The starting design was a 94-residue minibinder that laid its first helix across a set of strands on its target, a DUF1905 domain-containing protein from Actinomycetes. None of the binders described here was made or assayed; all structures and binding effects were computed.

Target sequence: MLGPMELEFSGEVWHWRGPSPYHFVTVPPPHAAELEAVKRLVTYGWGMIPVAARIGGTPFTTSLFAKDGGFVLPVKDAVRVREGIEVGDTVEVHLTVEGPRPRR

Starting binder: SKYKTLYVIIPTDKTGDFTEAELEQLAEDVLFAAKLRIHDAGIPAGTRPIYEFIIGNYVYRLILDLDEDEDGDLTAKVKIYLKDKKTGKERRLR

A model of the two together, with the target as the first chain:
């Protein structure tokens, strides 16, 4: 691998009603398997993998979170509103996997 | 040192006691929710979220102790208590 890991996929936005309601896109299985193979090298704990993401014209930073045997991408409210995204919409996701952030 | 407490009151349509399986799922959901809040808000390690689910006269209190291990990685412990709102008595469920 000569450069940072980059992923591109489409996914349906879904809503999690848990104790902190949030919107996610699930990482498709082929990419999830790729992430699992390198997770130990790129996570900073709790299965969180830092990423630079873009949906539509909106870039944002966040982490992929391990959930239900795979990975999910949180779609922050600001991104969802800016892009006019509703639950059930299919979005195109571009991710660049970042390394662990420096500790302070 | 004193942890910063974050209270989260969760509305629920639950009409009876949580089963053991439901409590386990709730602990997992609360842990995941806390990770999201810490990640989004940038809340320092040592924050102690308390999640409360109110059903009639009872409150299920889930106390999430977030800490760092010797390598600086985040760790978590979830304690679950059942509180009677009228008497204030609390007992630990897990």
């Amino acid at each position: 691998m000569l450069g940072p890991m980059e992923l591109e996929f489409s996914g349906e936005v879904w809503h999690w009603r848990g104790p902190s309601p949030y919107h996610f896109v699930t990482v498709p299985p082929p990419h999830a398997a790729e992430l699992e193979a390198v997770k130990r090298l790129v996570t900073y704990g709790w299965g969180m993998i830092p990423v630079a993401a873009r949906i539509g014209g909106t870039p944002f930073t966040t982490s992929l979170f391990a959930k239900d045997g795979g990975f999910v991408l949180p779609v922050k409210d600001a991104v969802r509103v800016r892009e006019g995204i509703e639950v059930g919409d299919t979005v195109e996701v571009h991710l660049t996997v970042e390394g662990p952030r420096p500790r302070r | 040192s004193k942890y910063k407490t974050l209270y989260v009151i969760i509305p629920t349509d639950k009409t009876g006691d949580f089963t053991e399986a439901e409590l386990e799922q709730l602990a997992e959901d609360v842990l995941f929710a806390a990770k999201l809040r810490i990640h989004d808000a940038g809340i320092p390690a040592g924050t102690r979220p308390i999640y409360e689910f109110i059903i009639g006269n009872y409150v299920y209190r889930l106390i999430l102790d977030l800490d760092e291990d010797e390598d600086g990685d985040l760790t978590a412990k979830v304690k679950i208590y059942l509180k009677d709102k009228k008497t204030g008595k609390e007992r630990r469920l897990r």

From that helix, Phe32 and Leu36 rested on an aromatic patch formed by the target's Trp16, Tyr22, Phe24 and Phe65. Binder Asp29 and Ala33 met target Trp16 and Pro19, while binder Lys35 lay against target Trp46 and hydrogen-bonded to its backbone. Each step altered the working design, the best so far, and only substitutions that improved on it were carried forward.

The first step changed binder Asp71 to Ser, in a loop where its backbone had hydrogen-bonded to target Arg103. Predicted affinity stayed level. The serine made no lasting contact, which suggested that the bond had contributed little.

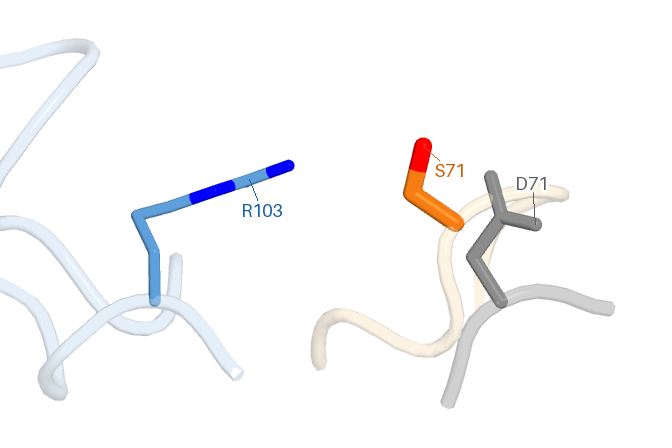
Asp71 to Ser beside target Arg103, with the old side chain in gray, the new in orange and target residues in blue. Dashes in these pictures mark polar contacts in a single prediction; the text goes by what most predictions agree on, which may be fewer bonds.

Next came Val8 to Ile, in the binder's first strand, where the valine had grazed target Pro19. The computed outcome was essentially no change in binding. Isoleucine had no steady hold on the target, so its extra carbon apparently went unused.

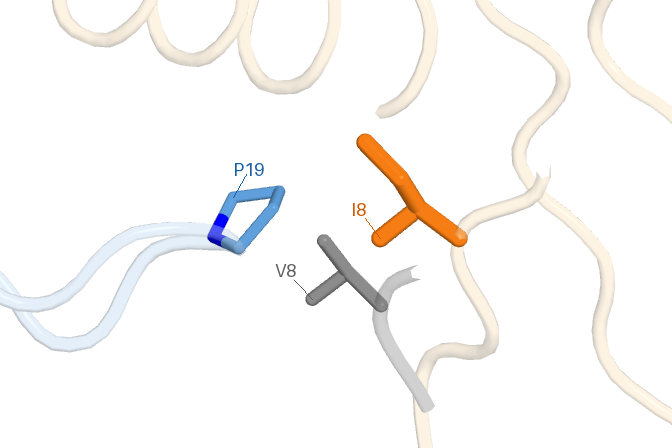
Val8 to Ile, with target Pro19.

Phe32 to Leu and Asp40 to Gly were made together in the binder's helix. The phenylalanine had touched target Trp16, Phe24, Phe65 and Lys67, and the aspartate had hydrogen-bonded to Tyr22. The variant was predicted to keep about the same affinity. Leucine retained all of those partners except Phe24, glycine gave up the hydrogen bond, and binder Asp29 gained a salt bridge to target Lys67. A smaller hydrophobic residue seemed adequate, although gains and losses may have cancelled.

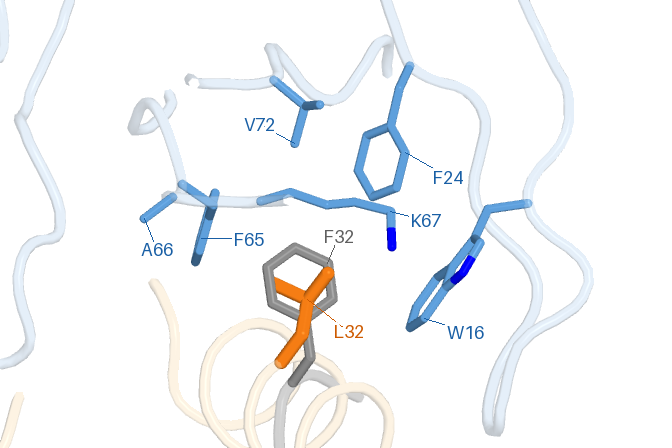
Phe32 to Leu among target Trp16, Phe24, Phe65 and Lys67.

The fourth step paired binder Phe32 to Trp, on the aromatic patch, with Leu74 to Arg, where the fourth strand had leaned on target Trp46. Swapping these in left a weaker predicted binder. The complex could not be modelled reliably; either a crowded indole or a charge replacing a hydrophobic contact might have been responsible.

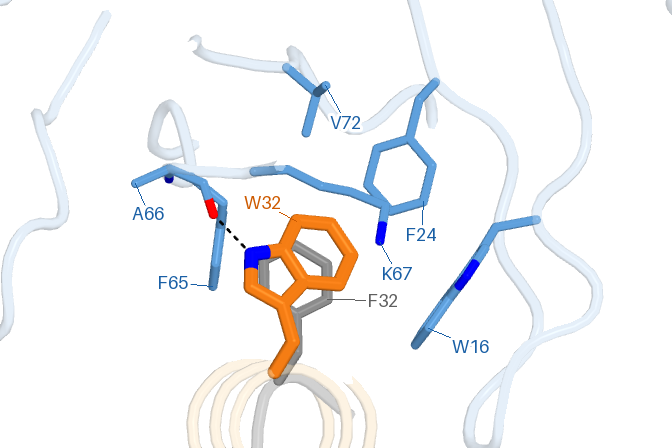
Phe32 to Trp, with target Trp16, Phe24, Phe65 and Lys67.

Leu36 to Val shortened the binder side chain that had nestled against target Trp16, Tyr22, Phe24 and Phe65. This variant was expected to bind less well. Its placement was uncertain, but valine has less reach than leucine and suits a helix less, and either could have loosened the fit.

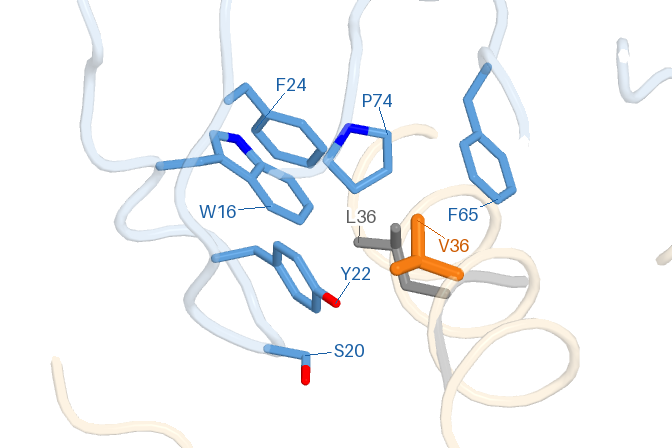
Leu36 to Val, with target Trp16, Tyr22, Phe24 and Phe65.

The sixth step combined Asp29 to Gly with Phe32 to Tyr. Both binder residues had touched target Trp16, the aspartate also meeting Pro19. For predicted binding, the pair was severely detrimental, and no dependable pose emerged. Glycine may have destabilized the helix, or the tyrosine hydroxyl may have been costly to bury; the two effects could not be separated.

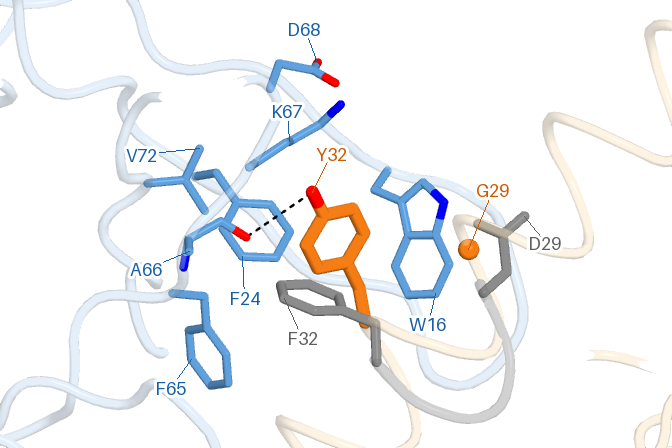
Phe32 to Tyr and Asp29 to Gly, with target Trp16, Phe24, Phe65 and Lys67.

Leu36 to Gly removed the binder side chain that lay among the target's aromatic rings. Predicted affinity fell sharply, and the binder could not be placed with confidence. Since valine had cost less, the loss appeared to grow as hydrophobic bulk and helical preference were taken away.

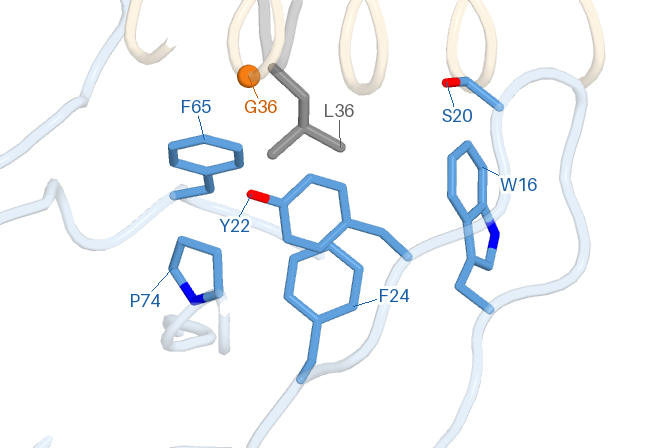
Leu36 to Gly, with target Trp16, Tyr22, Phe24 and Phe65.

Binder Phe32 to Ser put a small polar group where the ring had met the aromatic patch and target Lys67. The outcome was a loss of modelled binding. No trustworthy structure was obtained, but serine presumably could not cover the nonpolar surface that phenylalanine and leucine had buried.

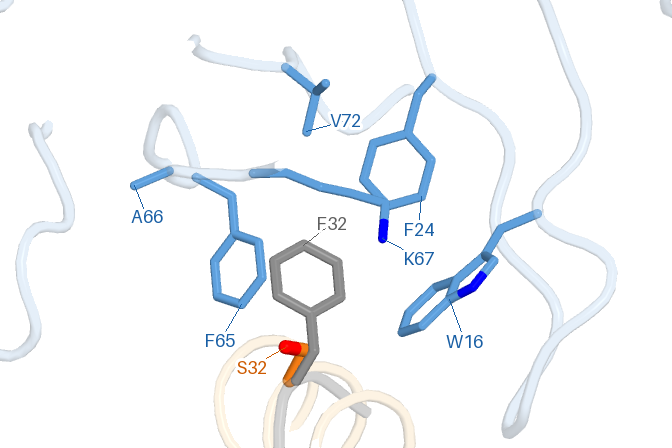
Phe32 to Ser, with target Trp16, Phe24, Phe65 and Lys67.

Asp29 to Trp enlarged the binder residue lying against target Trp16 and Pro19. The variant was predicted to lose affinity. Its contacts remained unresolved, though the indole may simply have been too large for the space beside those rings.

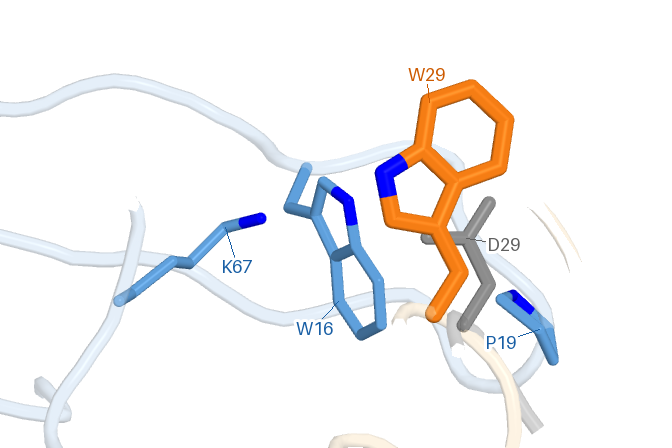
Asp29 to Trp, with target Trp16, Pro19 and Lys67.

The tenth step changed Ile80 to Leu in the binder's fourth strand, at a position with no steady target contact. This gave a far stronger predicted binder, which became the working design. Leucine also stayed off the target. Elsewhere, binder Leu74 exchanged its packing against target Trp46 for a hydrogen bond between their backbones, and binder Tyr51 left target Pro19. The strand may have settled differently, but the contacts did not explain the size of the gain.

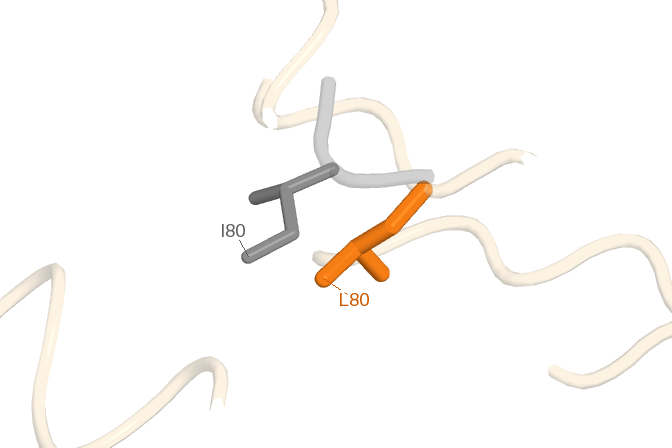
Ile80 to Leu, with the old binder overlaid on the new pose and no target residue near enough to draw.

Val30 to Ala and Asp73 to Glu followed. The binder's valine, in the helix, had brushed target Pro19, and its aspartate, in the fourth strand, had formed a salt bridge with target Arg101. In the model, this variant bound less well. Both contacts survived, but the backbone bond from binder Leu74 to target Trp46 disappeared, a possible cause that could be assigned to neither substitution alone.

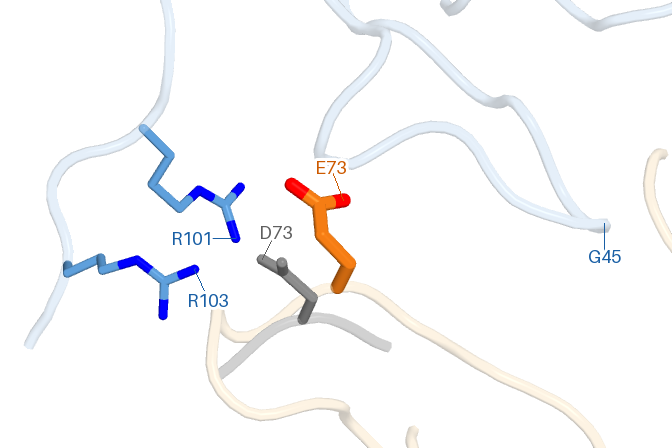
Asp73 to Glu, with target Gly45, Arg101 and Arg103.

Asp71 to Gln altered a binder loop residue that by then only skimmed target Arg104. As far as predicted binding went, it was neutral. Glutamine lightly touched target Pro102 and Arg103, consistent with a peripheral position that had also tolerated serine.

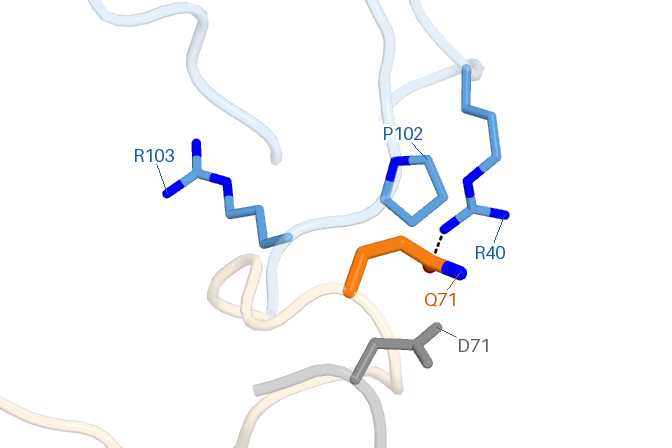
Asp71 to Gln, with target Arg40, Pro102 and Arg103.

Binder Phe32 to Asp placed a carboxylate where the ring had spanned target Trp16, Phe24, Phe65 and Lys67. Computed affinity dropped steeply. The aspartate formed a salt bridge with Lys67 but abandoned the aromatic contacts; binder Ala33 also lost target Trp16, and binder Leu74 its backbone bond to Trp46. An ion pair was apparently poor compensation for hydrophobic burial.

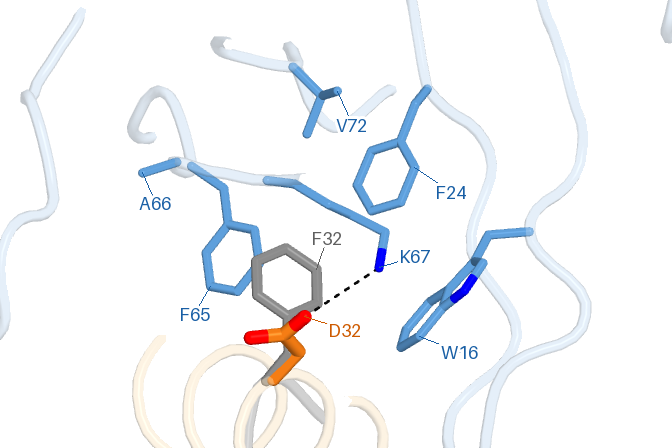
Phe32 to Asp, with target Trp16, Phe24, Phe65 and Lys67.

The next step joined Phe53 to Met, where the binder's second strand had pressed on target Pro19, with Gly72 to Glu, at a fourth-strand position clear of the target. The predicted outcome was weaker engagement. Methionine only grazed the proline, and glutamate found no partner. Binder residues 11 to 13 gained contacts with target Pro19 and Ser20, while Ile10, Ala33 and Arg37 each lost a contact there. The rearranged grip on this loop may have been poorer, though neither substitution was tested alone.

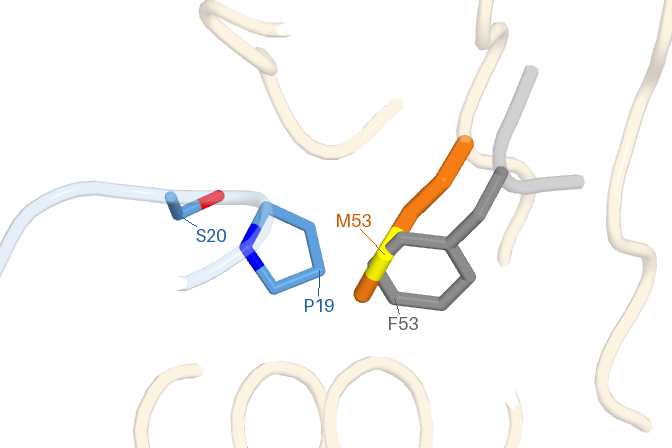
Phe53 to Met, with target Pro19 and Ser20.

Thr12 to Ser and His39 to Asp were then made together. The threonine, in a binder loop, had lacked steady contact, whereas the histidine, in the helix, had touched target Met48, Thr62, Ser63 and Phe65 and hydrogen-bonded to Ser63. The variant was predicted to gain greatly in affinity and became the working design.

Asp39 hydrogen-bonded to both Tyr44 and Ser63 of the target and still lay against Met48 and Phe65, while Ser12 merely brushed Pro19. Among other shifts, binder Asp40 traded its bond to target Tyr22 for a salt bridge with Lys76, and binder Lys14 approached the like charge of target Arg17. A carboxylate readily accepts hydrogen bonds from hydroxyls, which offered a plausible explanation, but the gain belonged to the pair.

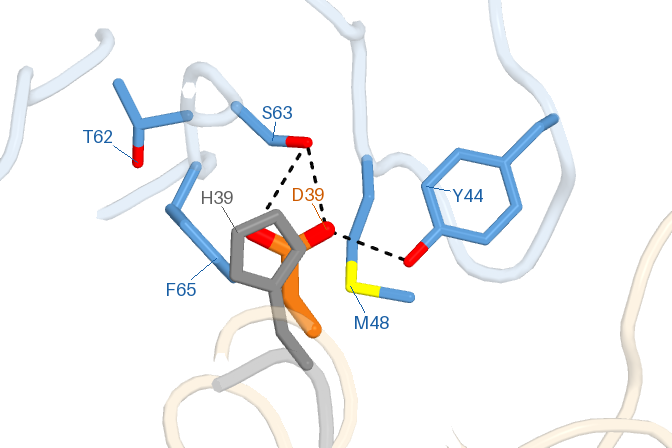
His39 to Asp, with target Tyr44, Met48, Thr62, Ser63 and Phe65.

Asp39 to Gly removed the binder carboxylate that had bonded to target Tyr44 and Ser63. The swap left a far weaker predicted binder. Glycine made only glancing contact with target Tyr44, Met48 and Phe65; binder Asp40 lost its salt bridge, and binder Leu74 its packing against Tyr44. The aspartate thus seemed to support neighbouring contacts as well as its own, although a more flexible helix could also have contributed.

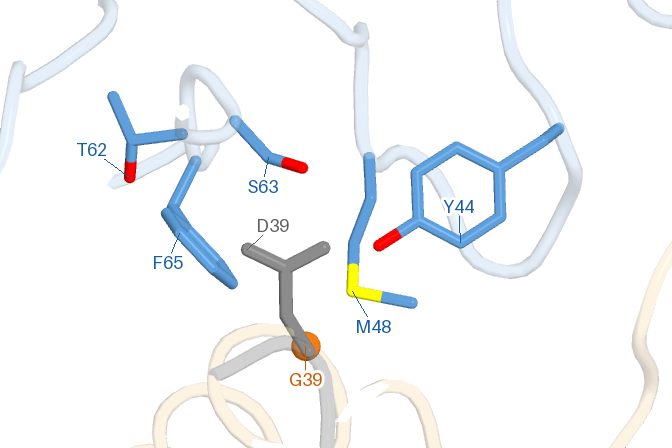
Asp39 to Gly, with target Tyr44, Met48, Thr62, Ser63 and Phe65.

The best design overall carried Thr12 to Ser, His39 to Asp and Ile80 to Leu. It was predicted to bind far better than the start, through a confidently modelled interface.

Final binder: SKYKTLYVIIPSDKTGDFTEAELEQLAEDVLFAAKLRIDDAGIPAGTRPIYEFIIGNYVYRLILDLDEDEDGDLTAKVKLYLKDKKTGKERRLR

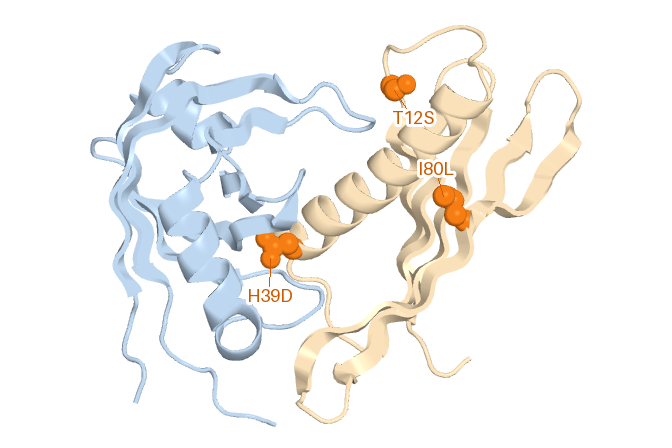
The final complex, with the target in pale blue, the binder in pale orange and the side chains that differ from the start as orange spheres.

Against this target, the predictions favored a helix that covered the aromatic patch with sizeable hydrophobic side chains: leucine at binder position 36 and phenylalanine, or possibly leucine, at 32. They favored aspartate at 39, facing the hydroxyls of target Tyr44 and Ser63, and leucine at 80, away from the interface. The best model also held target Pro19 with binder Asp29, Ala33 and Phe53, and secured the target's loop from Tyr44 to Trp46 through binder Lys35 and the backbone of Leu74. Positions 8 and 71 were indifferent to the substitutions tried. The changes to avoid were small polar or acidic residues at 32, shorter side chains at 36, tryptophan at 29 and glycine at 39; larger aromatics at 32 were also suspect, although they were tried only alongside other substitutions.